Side-chain edits in a nanobody modelled against SsrA-binding protein

The target is bacterial SsrA-binding protein, with the sequence: MEIVATNRKAKKNYEILDTYEAGIELKGSEIKSIRDHRVNIDDAFCLVENGEIFINNMHISPYFASSIFRPDPDRKRKLLLNRKEIDRIYGQITRKGYTLIPTKVYIKNGKWAKVEIAIAKGKKLYDKREDMKKKEIELEMRRVSKDRSFYSKQI

The starting binder is a nanobody of 125 residues: QVQLQESGGGLVQAGGSLRLSCAASGRTSSIFIMGWFRKAPGKEREFVAAIQWFNGYTYYADSVKGRFAFSRDNAKNTVYLQMNSLKPEDTAVYYCVANTPSGGFGFDPEDFAYWGQGTQVTVSS

Structure prediction before any mutation:
Amino acid sequence: MEIVATNRKAKKNYEILDTYEAGIELKGSEIKSIRDHRVNIDDAFCLVENGEIFINNMHISPYFASSIFRPDPDRKRKLLLNRKEIDRIYGQITRKGYTLIPTKVYIKNGKWAKVEIAIAKGKKLYDKREDMKKKEIELEMRRVSKDRSFYSKQI
Amino acid sequence: QVQLQESGGGLVQAGGSLRLSCAASGRTSSIFIMGWFRKAPGKEREFVAAIQWFNGYTYYADSVKGRFAFSRDNAKNTVYLQMNSLKPEDTAVYYCVANTPSGGFGFDPEDFAYWGQGTQVTVSS
């Protein structure tokens, strides 16, 4: 397995719950750009439309050899999964705060481009109140400690 | 790459209703979350409501729950904010916002990459 790209922001923003391997429906020379690691998925996400899964914002840079047919680098692309997987994913991502994001792109067995996609839960939606409480408590403790240190030095 | 245009603001008496609209154009396939913020004089920008584009789930600030309703029309890339039982405290410039997944599900102003120009809502007592 040769890893071509990772979603560098996924673990920062999301709790990963389940992962799936998907194929990807490519056009023209896109596979050549993928083999050259010219892929960015940091802003990518997946949707279910008409019973199929698509990936948006997967950037595949144009391949600049002599080909005159160059697909849109940011075009929506169909992901290839079996029906059971699609149905399971759909049932999970309709829940509040859940989404489907790609985590990495790789070449399998030297031949096939694959995308790992993940059912994910947004960290900020869940953890924001706790982080704010922790920061407020931490700031209060620092202020108390600083005040005690100041009085000790004077005395 | 995403342009947002608000409409529907105006002057209304307390207890009245307004409906804000926001039309998205440009690279609308990149929209992950759309929402509304508001800014009153002397206050920081405040989250009002958001909708997760794929599944239609809505999120509301506690101050507007039960009074405001967020909806969408996917065919027109347009969202609506129905504002009922308006109070003088709702007076503000209302901004339509949109985000990509790199902002996660955060609802701070910094989490939204795209902002409209704003529409004034004034609620008289």

Residues are numbered sequentially along each chain, without an antibody numbering scheme. The site spans target strands bearing Y14, F45, L47 and T99, a helix bearing K9 and N13, and loops that include D43, I93 to G97, K124 and L125. The binder's CDR1 lies by target F45 and N57, CDR2 by L47 and K96, and CDR3 along N13, Y14 and L125. All structures and binding outcomes here are computer predictions, not measurements. Each design is compared with its parent, the best design up to that point.

Computed for Q to N at position 52: much weaker binding to the target. In the parent, this CDR2 glutamine hydrogen-bonds to the backbone of target Y98. Asparagine keeps the amide but is one carbon shorter, so it plausibly falls short of a partner fixed in a strand. The model cannot place this design reliably.

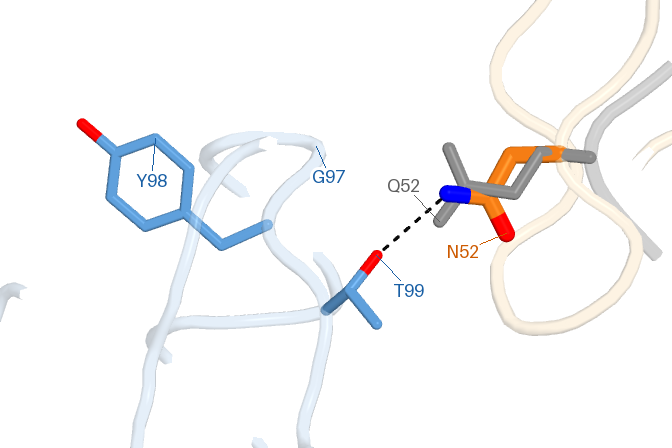
Q to N at binder position 52 beside target G97, Y98 and T99, with the old side chain gray, the new one orange and target residues blue. Here and below, any dashes link polar atoms that lie close in one sampled model; only those that persist from model to model count as bonds in the text.

Introducing Q to N at position 52 together with F to L at position 107 greatly decreases predicted affinity. The shorter amide now comes with a smaller CDR3 side chain where phenylalanine rested against target L125. No dependable complex emerges. Since the edit at 52 is damaging alone, little can be learned about leucine at 107.

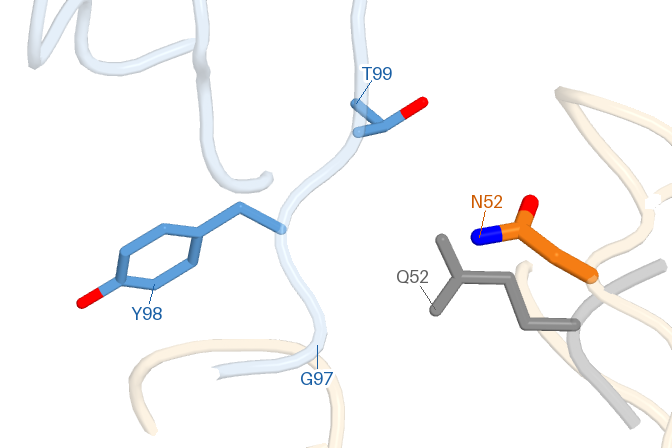
Q to N at binder position 52, with target G97, Y98 and T99.

The binder is changed by F to H at position 32 and D to N at position 111. What follows for predicted binding is severe impairment. Binder F32 lies against target F45 and T99, while binder D111 forms a salt bridge with target K124. Histidine makes the ring more polar and asparagine removes the charge. Either could matter, and the new placement is too uncertain to tell.

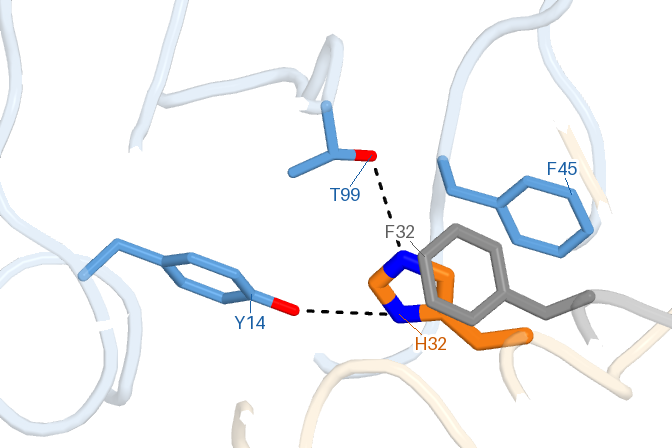
F to H at binder position 32, with target Y14, F45 and T99.

For I to V at position 31 with F to K at position 54, the computed verdict on binding is much worsened. Binder I31 only grazes target F45, but binder F54 covers target L47, V48, Y90 and I93. A charged lysine on this largely hydrophobic patch is the likelier cause, although the edits are not separated and the design has no trustworthy position on the target.

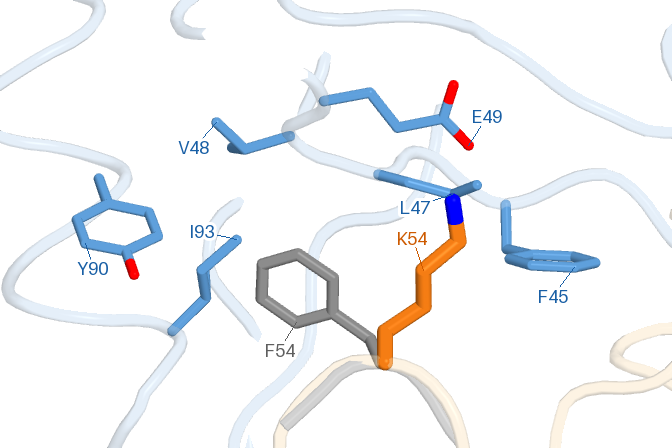
F to K at binder position 54, overlaid on the parent's pose, with target L47, V48, Y90 and I93.

Modelling Y to R at position 57 with F to T at position 107 places the design far below the parent. Binder Y57 hydrogen-bonds to the backbone of target T94 and leans on R95 and K96. Arginine would bring positive charge to that already positive loop, and threonine at 107 offers target L125 less nonpolar surface. Both explanations remain inferences, as the model settles on no clear arrangement.

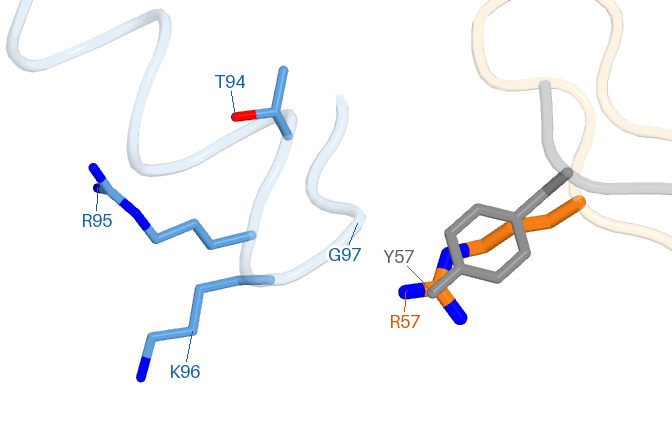
Y to R at binder position 57, with target T94, R95, K96 and G97.

Judged against the parent, the design with G to A at position 106 has a firmer predicted hold on the target. Glycine scarcely reaches target K124, whereas alanine sits against it. The added methyl may fill a small gap and steady CDR3, since alanine allows fewer backbone conformations. The binder also shifts, and its S102 loses a hydrogen bond to target D43. This design becomes the parent.

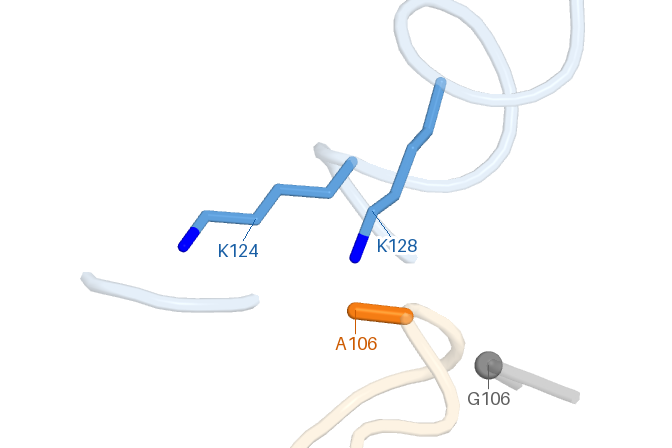
G to A at binder position 106, with target K124 and K128.

Computed for S to N at position 102 with F to Y at position 105: far weaker binding. Binder S102 touches target K9 and makes a backbone hydrogen bond to N13, and binder F105 nestles among target Y14, G97 and L125. Tyrosine's hydroxyl may find no room or partner there, or the larger asparagine may disturb the loop. No reliable structure is available to decide.

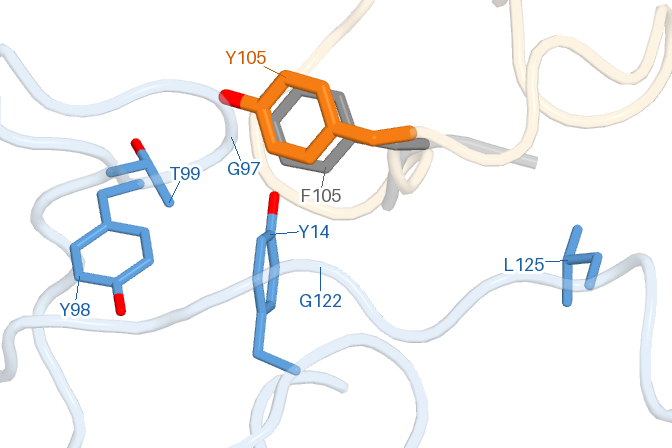
F to Y at binder position 105, with target Y14, G97, G122 and L125.

Introducing S to L at position 30 decreases predicted affinity. In the current parent, this CDR1 serine hydrogen-bonds to target N57 through both backbone and side chain. Leucine merely rests against N57, and the binder moves. Nonpolar contact appears to be a poor exchange for hydrogen bonding to this amide.

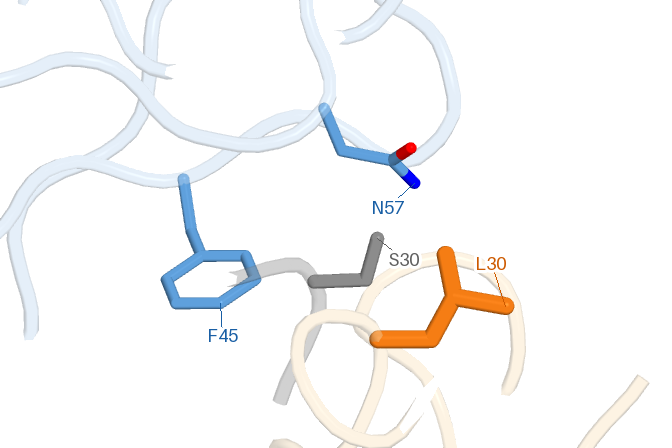
S to L at binder position 30, with target F45 and N57.

The binder is changed by F to Q at position 32 and Y to D at position 57. Predicted binding is heavily impaired, and the complex is poorly defined. The edits remove rings that meet target F45 and T99, and target K96, respectively. Aspartate might seem a match for lysine, but it cannot lie along the lysine's hydrocarbon stem as a ring can. Any benefit from its charge does not rescue the pair.

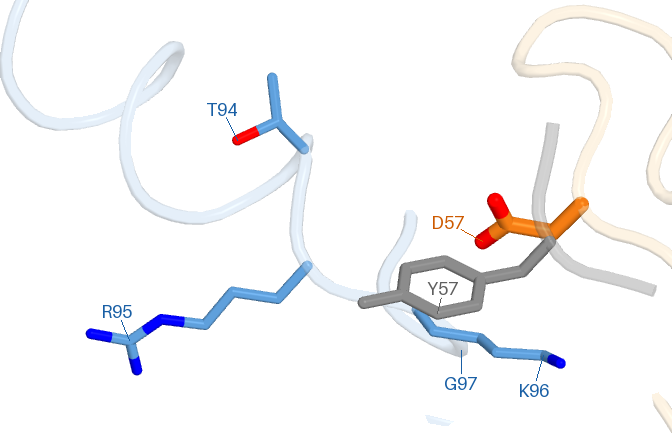
Y to D at binder position 57, with target T94, R95, K96 and G97.

For F to L at position 32 with A to W at position 106, the predicted verdict is much worsened binding. Leucine remains hydrophobic but lacks the flat face presented to target F45 and T99. Tryptophan is far bulkier than the alanine beside target K124 and may not fit. The model finds no convincing placement, and neither edit can be blamed individually.

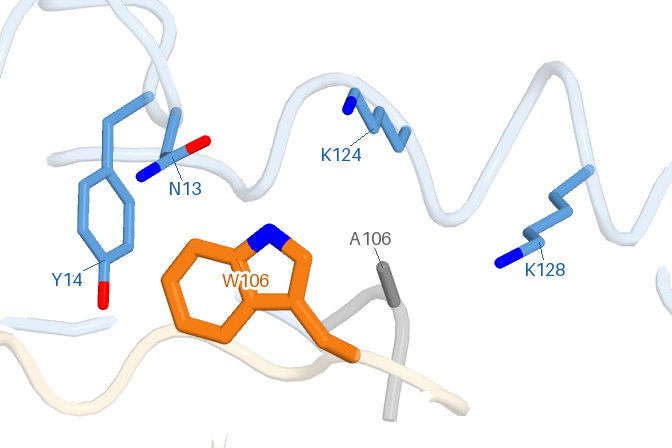
A to W at binder position 106, overlaid on the parent's pose, with target N13, Y14, K124 and K128.

Modelling G to V at position 103 puts the design far below the parent. Both residues only brush target N13. The binder shifts, and its S102 even regains the hydrogen bond to target D43, so the contacts do not explain the loss. A branched side chain may oppose a CDR3 conformation that glycine permits.

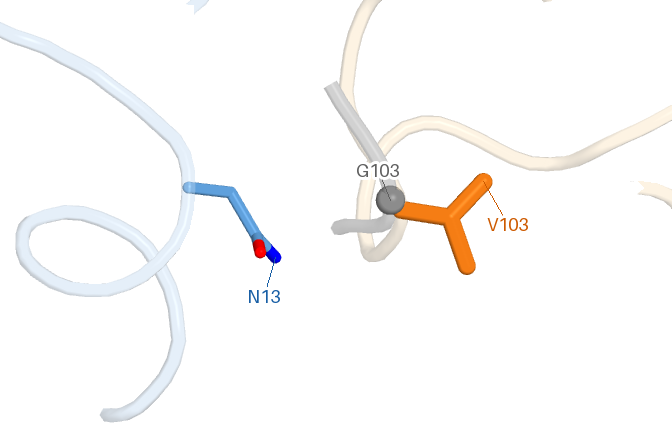
G to V at binder position 103, with target N13.

Compared with the parent, the design with G in place of F at position 32 has a far looser predicted hold. The side chain that met target F45 and T99 is gone, and the binder's position becomes uncertain. This isolated edit suggests that the ring is an anchor, consistent with the paired designs carrying histidine, glutamine or leucine here.

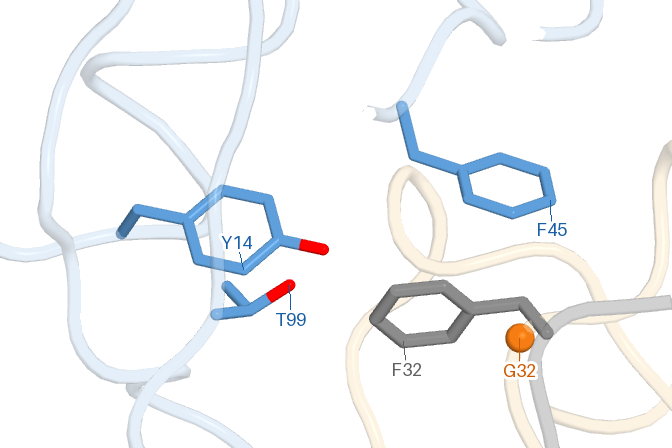
F to G at binder position 32, with target Y14, F45 and T99.

Computed for G to D at position 104: much weaker binding, with no well-defined complex. The glycine makes only glancing contact with target N13 and Y14, so lost contacts are an unlikely explanation. Aspartate may crowd the interface, place a charge where water is scarce, or distort the loop.

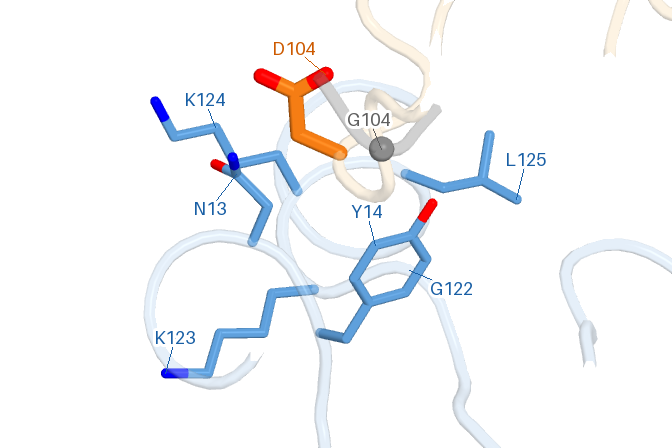
G to D at binder position 104, overlaid on the parent's pose, with target N13, Y14, K124 and L125.

Introducing S to H at position 102 leaves predicted affinity about unchanged. Histidine preserves the contact with target K9 and the backbone hydrogen bond to N13, and adds a hydrogen bond to D43. The position evidently has room for a larger polar residue, but the extra bond brings no clear gain. The parent keeps its serine.

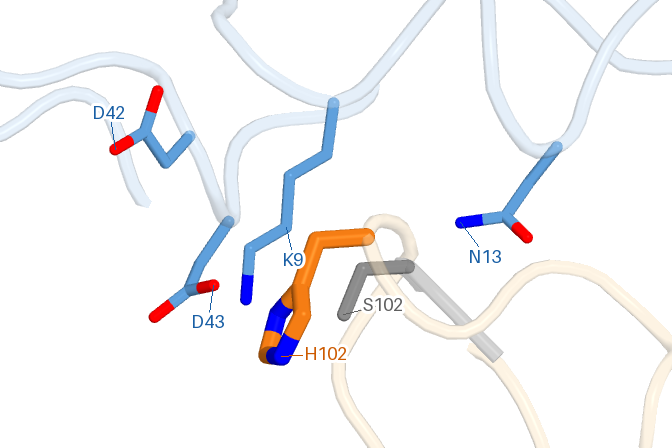
S to H at binder position 102, with target K9, N13, D42 and D43.

The binder is changed by I to Y at position 31 and F to L at position 105. The predicted consequence is severe impairment. Tyrosine adds bulk where isoleucine just reaches target F45, and leucine may underfill the space among target Y14, G97 and L125. With the complex unresolved, crowding cannot be distinguished from lost packing.

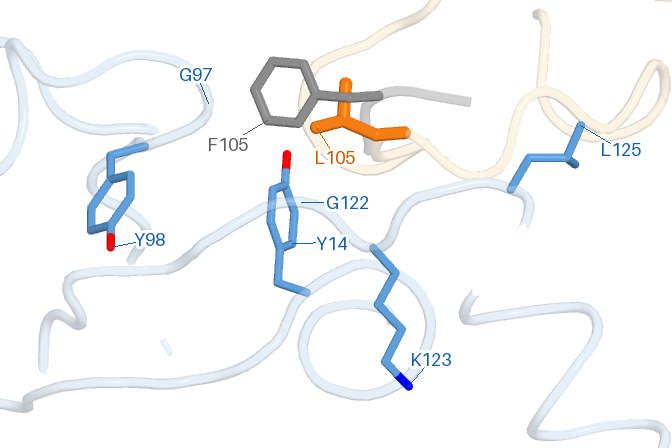
F to L at binder position 105, with target Y14, G97, G122 and L125.

For R to L at position 27 with Y to T at position 59, the computed verdict is greatly worsened binding. In this parent, binder R27 forms a salt bridge with target D72 and touches D74. Binder Y59 lies along target K96 and hydrogen-bonds to the backbone of G97. Leucine cannot pair with an acid, and threonine lacks tyrosine's ring and reach. Either loss could account for the result, and the model gives no dependable placement.

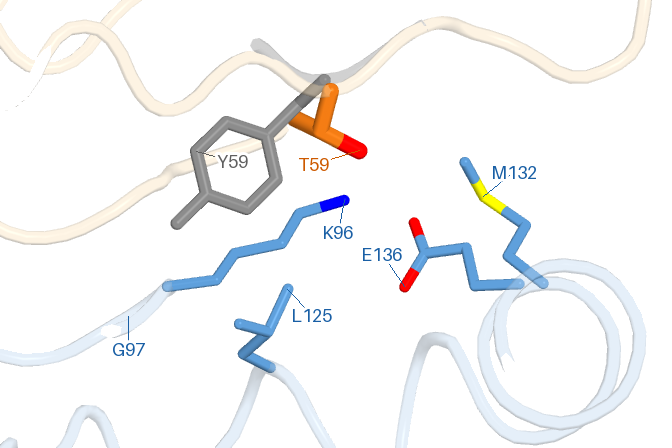
Y to T at binder position 59, overlaid on the parent's pose, with target K96, G97 and L125.

Modelling F to L at position 54 with Y to F at position 59 places the design above the parent. Leucine keeps the contacts with target L47 and I93 and also reaches T99, perhaps because its branched shape fits the patch more closely. Phenylalanine stays against target K96 but gives up the hydrogen bond to G97. Elsewhere, binder S102 regains its bond to target D43 and leaves K9, binder S30 loses its backbone bond to target N57, and binder A106 no longer presses against target K124. The gain belongs to the pair, and both edits are kept.

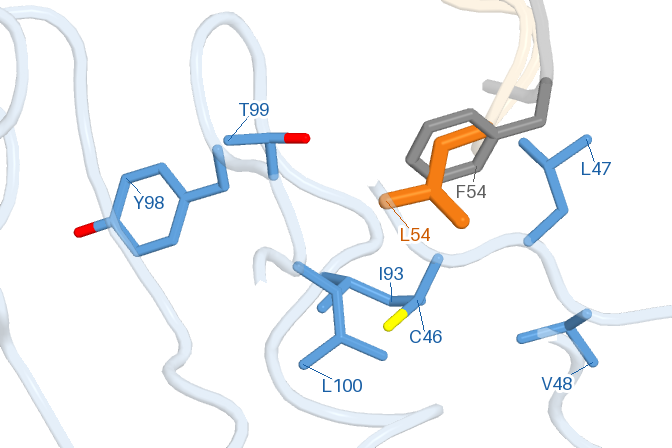
F to L at binder position 54, with target L47, V48, I93 and T99.

This design is the best overall, carrying G to A at position 106, F to L at position 54 and Y to F at position 59. Its predicted binding is far better than the starting binder's, although the modelled interface is only moderately certain. Its sequence is: QVQLQESGGGLVQAGGSLRLSCAASGRTSSIFIMGWFRKAPGKEREFVAAIQWLNGYTFYADSVKGRFAFSRDNAKNTVYLQMNSLKPEDTAVYYCVANTPSGGFAFDPEDFAYWGQGTQVTVSS

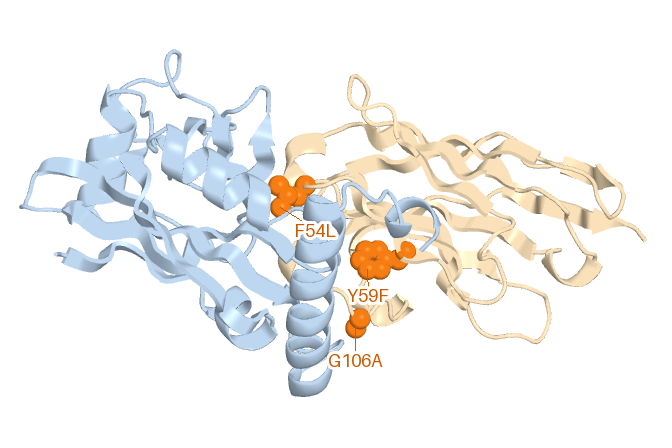
The final complex, with the target pale blue, the binder pale orange and the side chains that differ from the start as orange spheres.

Against this target, the predictions favor a nonpolar core bordered by well-placed polar contacts. The clearest support is for binder F32 against target F45 and T99, the full reach of binder Q52 to the target backbone at G97 and Y98, and the hydrogen bonding of binder S30 to target N57. Paired edits suggest keeping a hydrophobic residue at binder position 54 for target L47 and I93, aromatic rings at 57 and 59 for target K96, phenylalanine at 105 for target Y14 and L125, and arginine at 27 for the acidic loop around target D74. Binder T100 and P101, never varied, also meet target D43 and Y14.

In CDR3, the predictions favor glycine at 103 and 104 and alanine at 106, with serine or histidine tolerated at 102. They argue against adding bulk or charge to that glycine pair, shortening Q52, stripping the ring from F32 or making position 30 hydrophobic. An additional hydrogen bond to target D43 is not, by itself, a sign of better predicted binding.